Q: What makes this patch of the target a hard surface to bind? The target is the ParB/Sulfiredoxin domain-containing protein from Devosia, and residues are numbered sequentially along each chain. Its sequence is MIELPPAIEEYWYAFDWNVEALWALDLPSEAFPIDKLLWHLDVPLWELDGHRYALTPRQVLRSPYRYDKEYRRVRAASLVFPIEITRLKGRWLILDGVHRMTRAHEDGHEEIFVRKVPRKLIR
The binder is a nanobody, also numbered straight through rather than by an antibody scheme, and it starts as DVQLVESGGGVVQPGGSLRLSCVASGYTVSRMNMGWYRQAPGKEREKVAHIYVRGSTDYADSAKGRFTISRDESKNTVYLQMNSLRPEDTAAYYCRAQLPFGAYEYWGQGTLVTVSS

Folding the sequences together gives this model.
């Protein structure tokens, strides 16, 4: 069995995720300071050479040629729709939209549009 | 490198039952959001049931009360028990796995269920 990085197990397995249910929620979009989300840049959220949870967004941004496949996904991410976030363990956790946040950060945005998902609405 | 292999489809009369199995490899089923989807000829693929990492379940209205999703971590398998089958349940049934956070999504090749007299 694959061992997970501690951050992945601690944060991303804290509750059940249902992306389709998140998208169906009628929640307001609001501008949000991107600096409260930048900690995600240092979490190995992405795949490297077939290994899941092995590549951080910061690694991709620092070496776009080396990580061309994932970097192209960052650049292709549309900022038209807000990302989904929730409060967890004193931080704001991205439920959906890490590529969009990564693109917005690289493009120099100080704010990003978000939908704040109450914990009781995620299982 | 997650691979999903469905089995258990077949031909059954209305009112009958089938149990579908989805054997996963490359990752444990208890660490993925697992689901069953189906697609009838000429129709869009639709959700049937989900089981999430922490064990909660979710069903399409058409499946509630008749279908049960479950998993067996020791066999790395997800099941769909289908009871009281109707002709409209005729479809190719697909297993889906999704790792939390991100776009990691995997599909099996499908198993055919035919409900006819």

A: The patch mixes two kinds of chemistry. Target residues Trp12, Tyr13, Phe15, Trp17 and Tyr53 offer broad greasy and aromatic surface, while Glu9, Asp16, Glu20 and Glu47 carry negative charge and Arg52 and Arg123 positive charge. A binder has to cover the rings without stranding the charges, and it can also use the exposed backbone of the target's loops. Every structure and every outcome discussed here is computed, not measured; whether any of these designs really binds is unknown.

Q: Begin with CDR3 of the nanobody. What does Leu99Val do to the starting design?

A: The mutant ranks worse, so the starting design remains the parent. Leu99 packs against the target's Arg52 and Tyr53 in the parent's model. Val99 has no confidently modelled position, so there are no new contacts to compare. A likely reason is size: valine is also greasy but shorter, and may cover less of that surface.

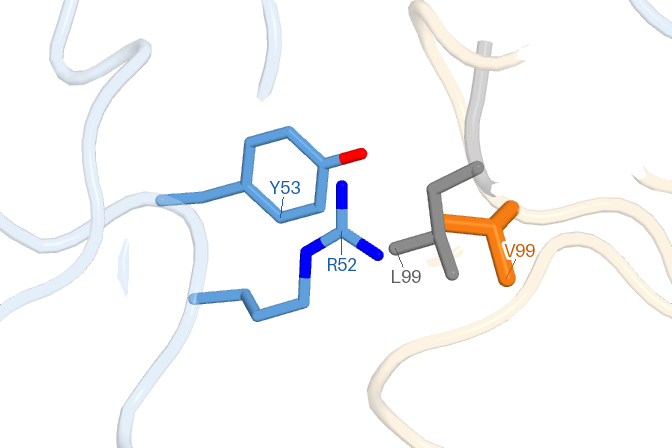
Leu99Val beside target residues Arg52 and Tyr53, with the old side chain in gray, the new one in orange and the target in blue. These views use one predicted model apiece and draw its polar contacts as dashes; the text follows the consensus of the predictions, so the two can differ.

Q: And Asn33Phe, in CDR1?

A: This change is expected to reduce affinity, and the parent is kept. The side chain of Asn33 hydrogen-bonds to the backbone of the target's Trp17. The model gives no reliable placement for Phe33, but phenylalanine's side chain cannot form hydrogen bonds of that kind, which probably explains at least part of the loss.

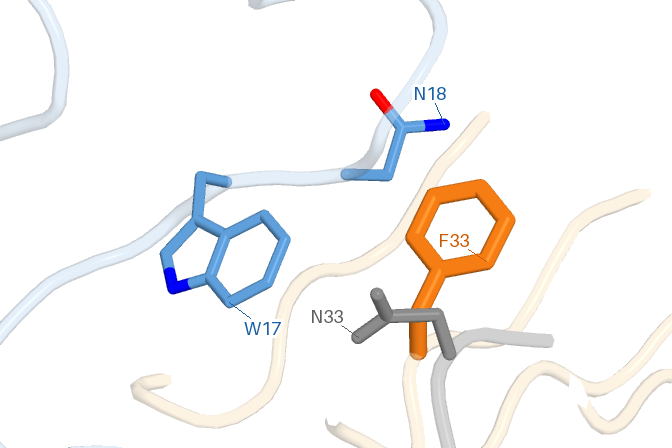
Asn33Phe near target residues Trp17 and Asn18.

Q: What about Tyr106Leu, at the far end of CDR3?

A: Worse again than the parent, which stays unchanged. Tyr106 hydrogen-bonds to the side chain of the target's Arg52. Leucine is greasy and has no polar group to offer that arginine, so losing this bond is the plausible cause. The mutant's own contacts cannot be read with confidence.

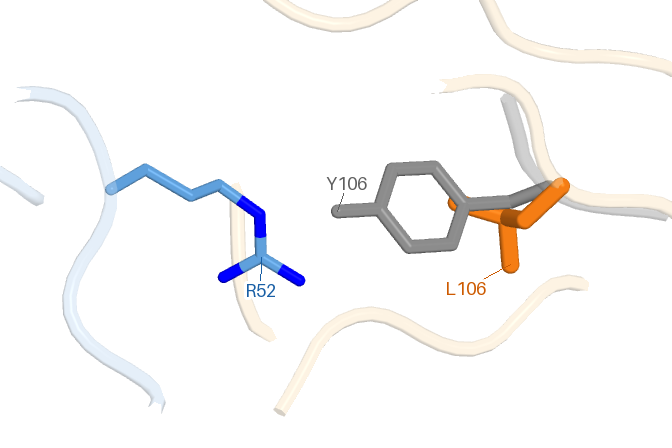
Tyr106Leu, laid onto the parent's pose, near target residue Arg52.

Q: Now a mutant with three changes, one in each CDR: Asn33Asp/Tyr52Arg/Pro100Gly.

A: It ranks worse, and none of the three is carried forward. In the parent, Asn33 holds the backbone of Trp17. Tyr52 packs on the target's Asp16, Trp17 and Asn18 and also hydrogen-bonds to Asn18. Pro100 packs on Tyr13 and Trp17, while its backbone bonds to Tyr53. None of the replacements is placed confidently. Losing the ring at 52 and the proline at 100 probably strips away packing, but the changes come together, so the blame cannot be divided.

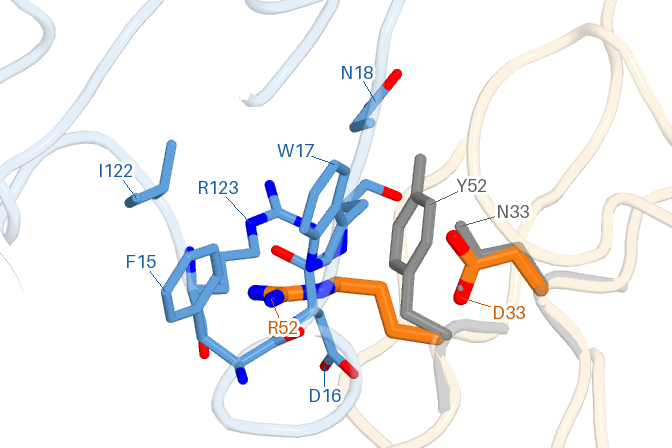
Asn33Asp and Tyr52Arg, laid onto the parent's pose, near target residues Phe15, Asp16, Trp17, Asn18, Ile122 and Arg123.

Q: Another triple on the same parent: Tyr27Met/Asp58Glu/Phe101Ile, again spread over the three CDRs.

A: This mutant ranks better and becomes the parent, carrying all three changes. Met27 still packs on the target's Ile2, as Tyr27 did. Asp58 only grazes Asn18 and Arg123, and Glu58 makes no lasting contact at all. Phe101 packs on Trp12, Trp17, Leu45, Ile94 and Val98, whereas Ile101 settles on Ile8, Trp12 and Tyr53. Elsewhere, the binder's Tyr104 now packs on Arg52. The smaller side chain at 101 may let the loop sit differently, but this mutant alone cannot show which change helps.

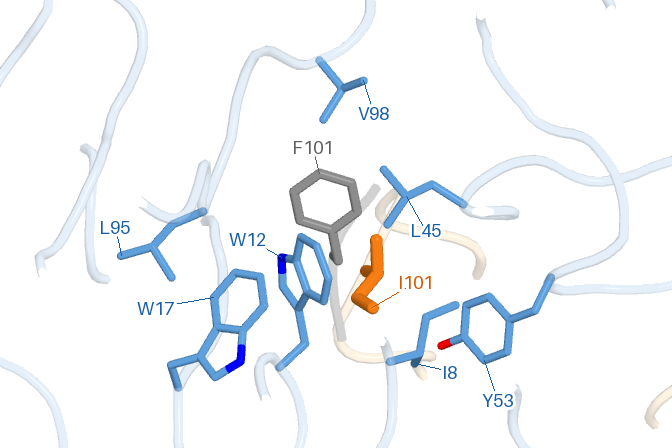
Phe101Ile among target residues Ile8, Trp12, Trp17, Leu45, Tyr53, Leu95 and Val98.

Q: On this new parent, what follows from Arg54Ser in CDR2?

A: Affinity is expected to be strongly reduced, and the parent stands. The Arg54 side chain hydrogen-bonds to the backbone of the target's Ala14 and packs on Ala14, Phe15 and Asp16, while its own backbone bonds to Asp16. Serine is short and uncharged, so it probably cannot span the same surface. No dependable contacts are modelled for it.

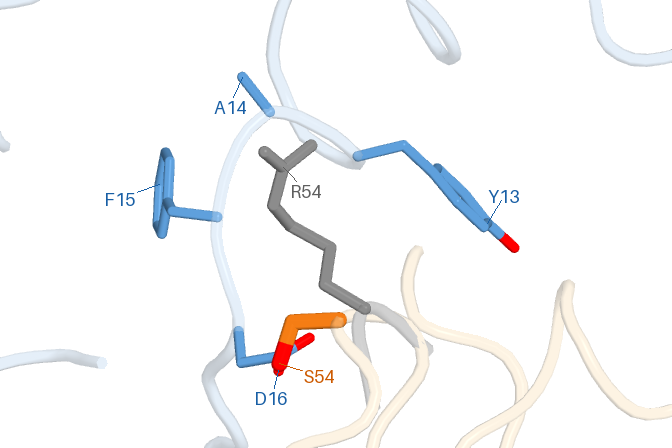
Arg54Ser, laid onto the parent's pose, near target residues Tyr13, Ala14, Phe15 and Asp16.

Q: Next, Thr57Ser/Arg96Lys/Pro100Thr, one change in CDR2 and two in CDR3.

A: The mutant ranks far worse, and the parent keeps its place. Thr57 has only slight contact with the target's Arg123. Arg96 forms a salt bridge with Glu20, and Pro100 packs on Tyr13 and Trp17. All three new side chains lack a confident position. Lysine keeps the positive charge at 96, so a simple loss of charge does not explain the result, and the contacts do not reveal which change does the harm.

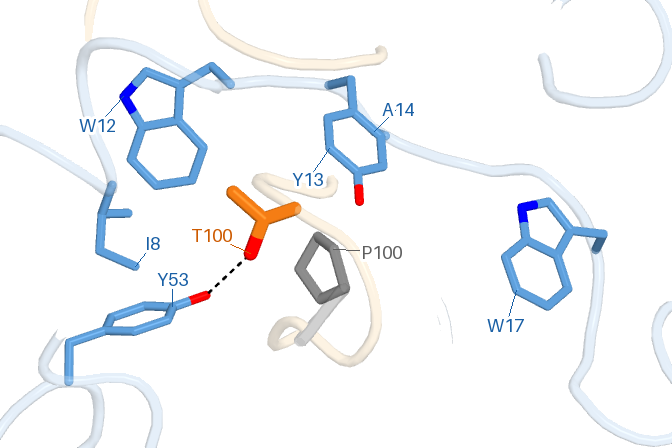
Pro100Thr near target residues Ile8, Trp12, Tyr13, Ala14, Trp17 and Tyr53.

Q: Tyr104Arg, in CDR3?

A: Far worse, so Tyr104 stays. In the parent its ring packs on the target's Arg52. The mutant gives up that ring and brings a positive charge towards another one, which plausibly costs both packing and comfort. Where Arg104 would actually sit is uncertain.

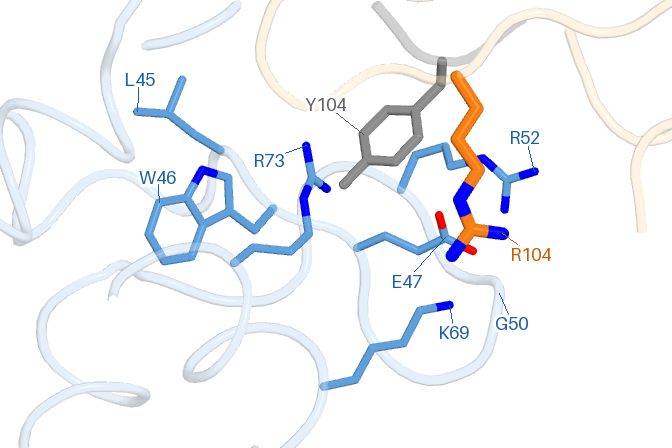
Tyr104Arg, laid onto the parent's pose, near target residues Leu45, Trp46, Glu47, Gly50, Arg52, Lys69 and Arg73.

Q: Ile101Phe puts the starting residue back at 101, with Met27 and Glu58 left in place. How does it rank?

A: It ranks far worse than the parent, so Ile101 is retained. Ile101 packs on the target's Ile8, Trp12 and Tyr53, and the returning phenylalanine finds no trustworthy position. As the only change, it isolates this position: with Met27 and Glu58 present, isoleucine is strongly preferred. Phenylalanine's larger ring may suit this arrangement poorly, though the contacts do not prove it.

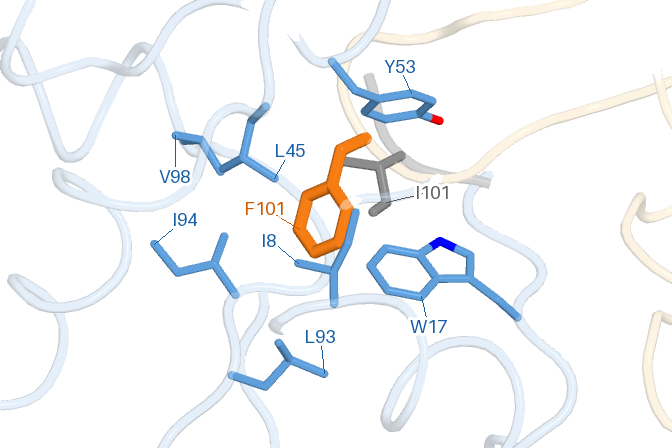
Ile101Phe near target residues Ile8, Trp17, Leu45, Tyr53, Leu93, Ile94 and Val98.

Q: And Arg54Gly/Leu99Val/Ile101Phe together?

A: A large drop is predicted, and the parent is unchanged. Arg54 has the same contacts with Ala14, Phe15 and Asp16 as before. Leu99 now makes only light contact with Tyr13, Arg52 and Tyr53, and Ile101 packs on Ile8, Trp12 and Tyr53. None of the new residues has a confident place. Glycine has no side chain to replace arginine's reach, which probably hurts, but the three effects cannot be separated here.

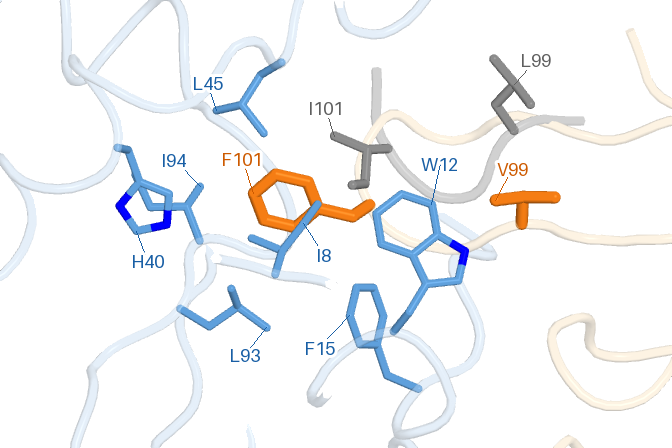
Leu99Val and Ile101Phe near target residues Ile8, Trp12, Phe15, His40, Leu45, Leu93 and Ile94.

Q: What happens with Pro100Tyr?

A: This change is expected to reduce affinity sharply, so the parent keeps its proline. Pro100 packs on the target's Tyr13 and Trp17. An extra ring might seem welcome beside two aromatic residues, but tyrosine is much bulkier than proline, and there may be no room for it. The model offers no settled position for Tyr100.

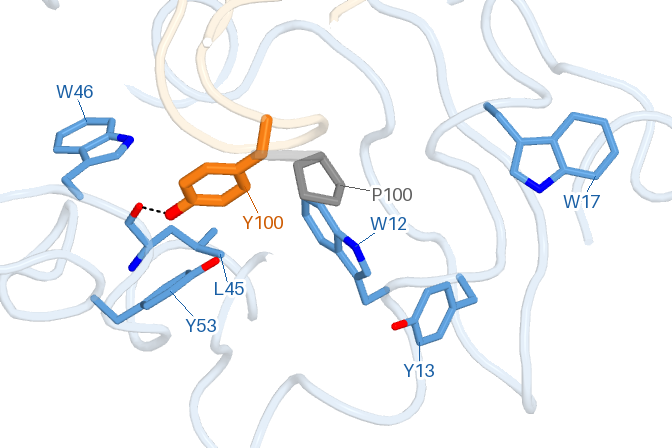
Pro100Tyr near target residues Trp12, Tyr13, Trp17, Leu45, Trp46 and Tyr53.

Q: Met27Tyr restores the starting residue in CDR1. Where does it rank?

A: Better than the parent, which it replaces; the design now carries Tyr27, Glu58 and Ile101. Met27 packs on the target's Ile2 alone, while Tyr27 packs on both Ile2 and Arg52. The side chain of the binder's Arg31 also gains a hydrogen bond to the backbone of Ile2. There are costs: Tyr104 no longer packs on Arg52, and the binder's Glu105 comes close to Glu20, a like charge. An aromatic ring can rest against both a greasy side chain and an arginine, which may be why tyrosine is favored.

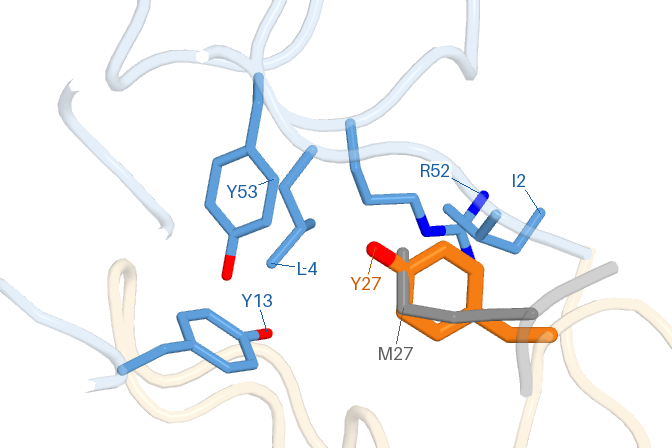
Met27Tyr near target residues Ile2, Leu4, Tyr13, Arg52 and Tyr53.

Q: With that parent, what does Tyr104Thr do?

A: It ranks far worse and is not kept. Tyr104 packs on the target's Glu47 in this parent. Threonine is small and has no ring, so it probably leaves much of that surface uncovered. Its contacts cannot be modelled confidently.

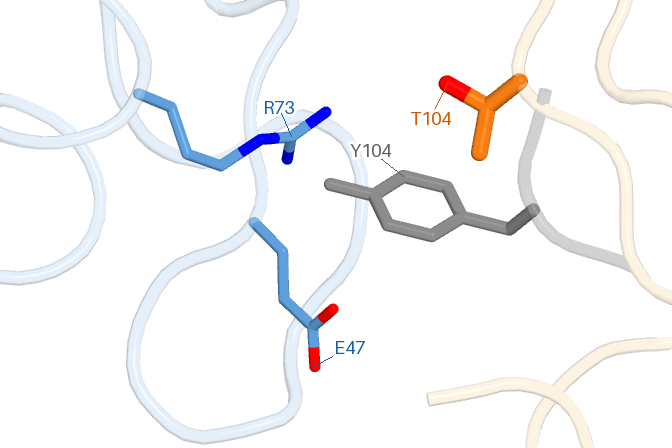
Tyr104Thr near target residues Glu47 and Arg73.

Q: His50Tyr, in CDR2?

A: Tyr50 is expected to enhance affinity, and the mutant becomes the parent. His50 hardly meets the target's Asn18, whereas Tyr50 hydrogen-bonds to it. Around this change, the binder's Ser56 gains packing on Asp16, and Tyr104 packs on Arg52 and Tyr53. In exchange, Arg31 loses its bond to the backbone of Ile2, and Ile101 loses packing on Leu45. The likely gain is tyrosine's longer reach, with a polar group to meet a polar asparagine.

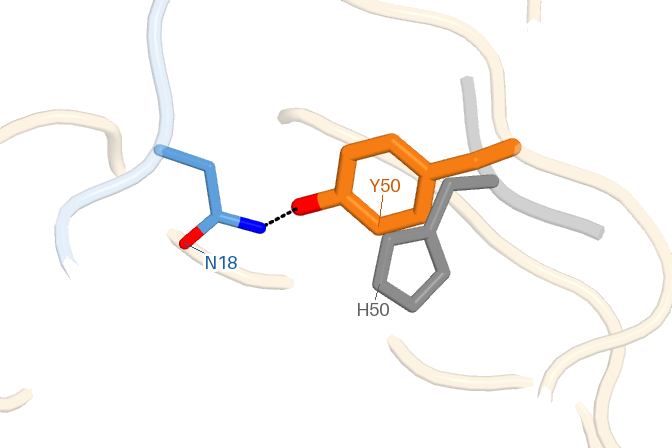
His50Tyr near target residue Asn18.

Q: Arg54Trp, then, on this parent?

A: Far worse, and Arg54 remains. Its side chain hydrogen-bonds to the backbone of the target's Tyr13 and Ala14 and packs on Ala14, Phe15 and Asp16; its backbone again bonds to Asp16. Tryptophan is large but uncharged, so bulk alone apparently does not replace what arginine does. No firm position for Trp54 emerges.

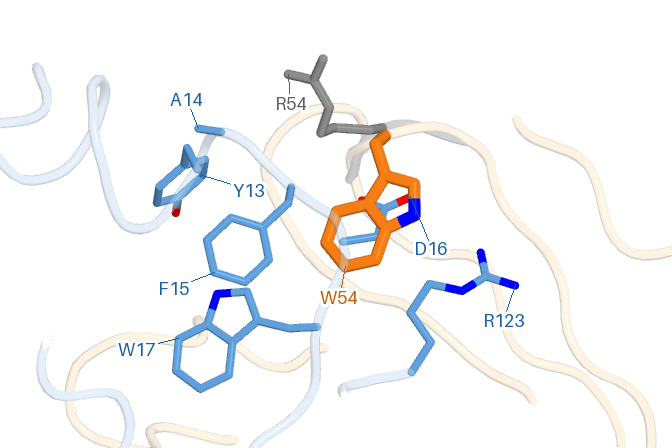
Arg54Trp, laid onto the parent's pose, near target residues Tyr13, Ala14, Phe15, Asp16, Trp17 and Arg123.

Q: Tyr52Phe is a smaller step, removing only a hydroxyl group. What is its effect?

A: The prediction is a large loss of affinity, and the parent keeps Tyr52. Tyr52 packs on the target's Asp16 and Trp17. Phenylalanine keeps the ring, so packing alone does not explain the drop. The missing hydroxyl may matter in this polar neighborhood, but the parent's listed contacts show no hydrogen bond from it, and the cause stays open.

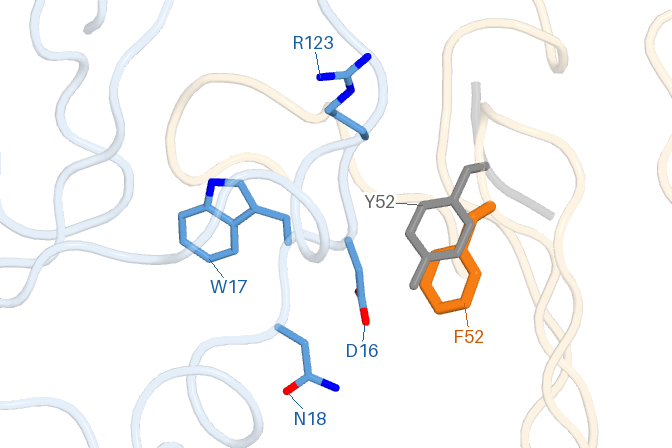
Tyr52Phe near target residues Asp16, Trp17, Asn18 and Arg123.

Q: Consider Arg31Tyr/Ser56Thr/Tyr104Ser, one change per CDR.

A: The mutant ranks far worse, leaving the parent as it is. Arg31 packs on the target's Leu4 and Tyr13, forms a salt bridge with Glu9, and bonds to Tyr13 through its backbone. Ser56 packs on Asp16 and bonds to it through both backbone and side chain. Tyr104 packs on Arg52 and Tyr53. The new residues have no clear placement. Removing the positive charge opposite Glu9 is one plausible cost, but the changes cannot be told apart.

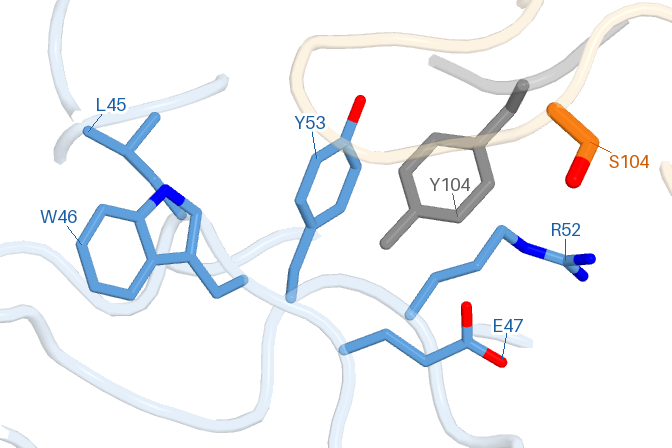
Tyr104Ser, laid onto the parent's pose, near target residues Leu45, Trp46, Glu47, Arg52 and Tyr53.

Q: Which design is the overall best, and how does it compare with the start?

A: The mutant that brought in Tyr50 is the best. It differs from the starting nanobody by His50Tyr, Asp58Glu and Phe101Ile, and it ranks far better, with a confidently modelled interface. Its sequence is DVQLVESGGGVVQPGGSLRLSCVASGYTVSRMNMGWYRQAPGKEREKVAYIYVRGSTEYADSAKGRFTISRDESKNTVYLQMNSLRPEDTAAYYCRAQLPIGAYEYWGQGTLVTVSS

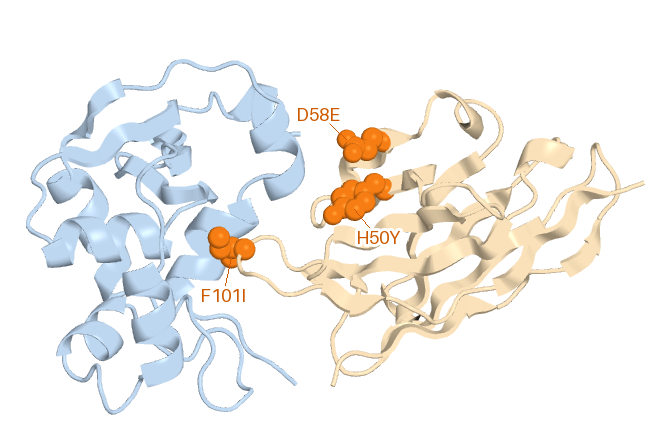
The whole final complex, with the target in pale blue, the binder in pale orange, and the side chains that differ from the start as orange spheres.

Q: So what does this target want from a binder?

A: The predictions favor a polar and charged grip on the target's loop from Tyr13 to Asn18, beside snug greasy packing. In CDR2, position 54 wants arginine: serine and tryptophan both fail badly as single changes. Position 52 wants tyrosine, since even phenylalanine ranks far worse, and tyrosine at 50 reaches Asn18. In CDR1, asparagine at 33 is favored over phenylalanine, and tyrosine at 27 over methionine.

In CDR3, tyrosine suits 104, where arginine and threonine each fail alone, and 106, where leucine loses a partner for Arg52. Leucine is favored over valine at 99, and isoleucine over phenylalanine at 101. Proline at 100 clearly beats tyrosine; glycine and threonine there were tried only alongside other changes.

Some lessons stay tentative. Arg31 facing Glu9, Ser56 on Asp16 and Arg96 facing Glu20 all look useful, but their replacements were tested only in combination. Glu58 is in the best design without a steady contact, so its value is unknown. What the predictions advise against is trimming arginine 54, crowding position 100, or giving up the tyrosines that meet Asp16, Trp17 and Arg52.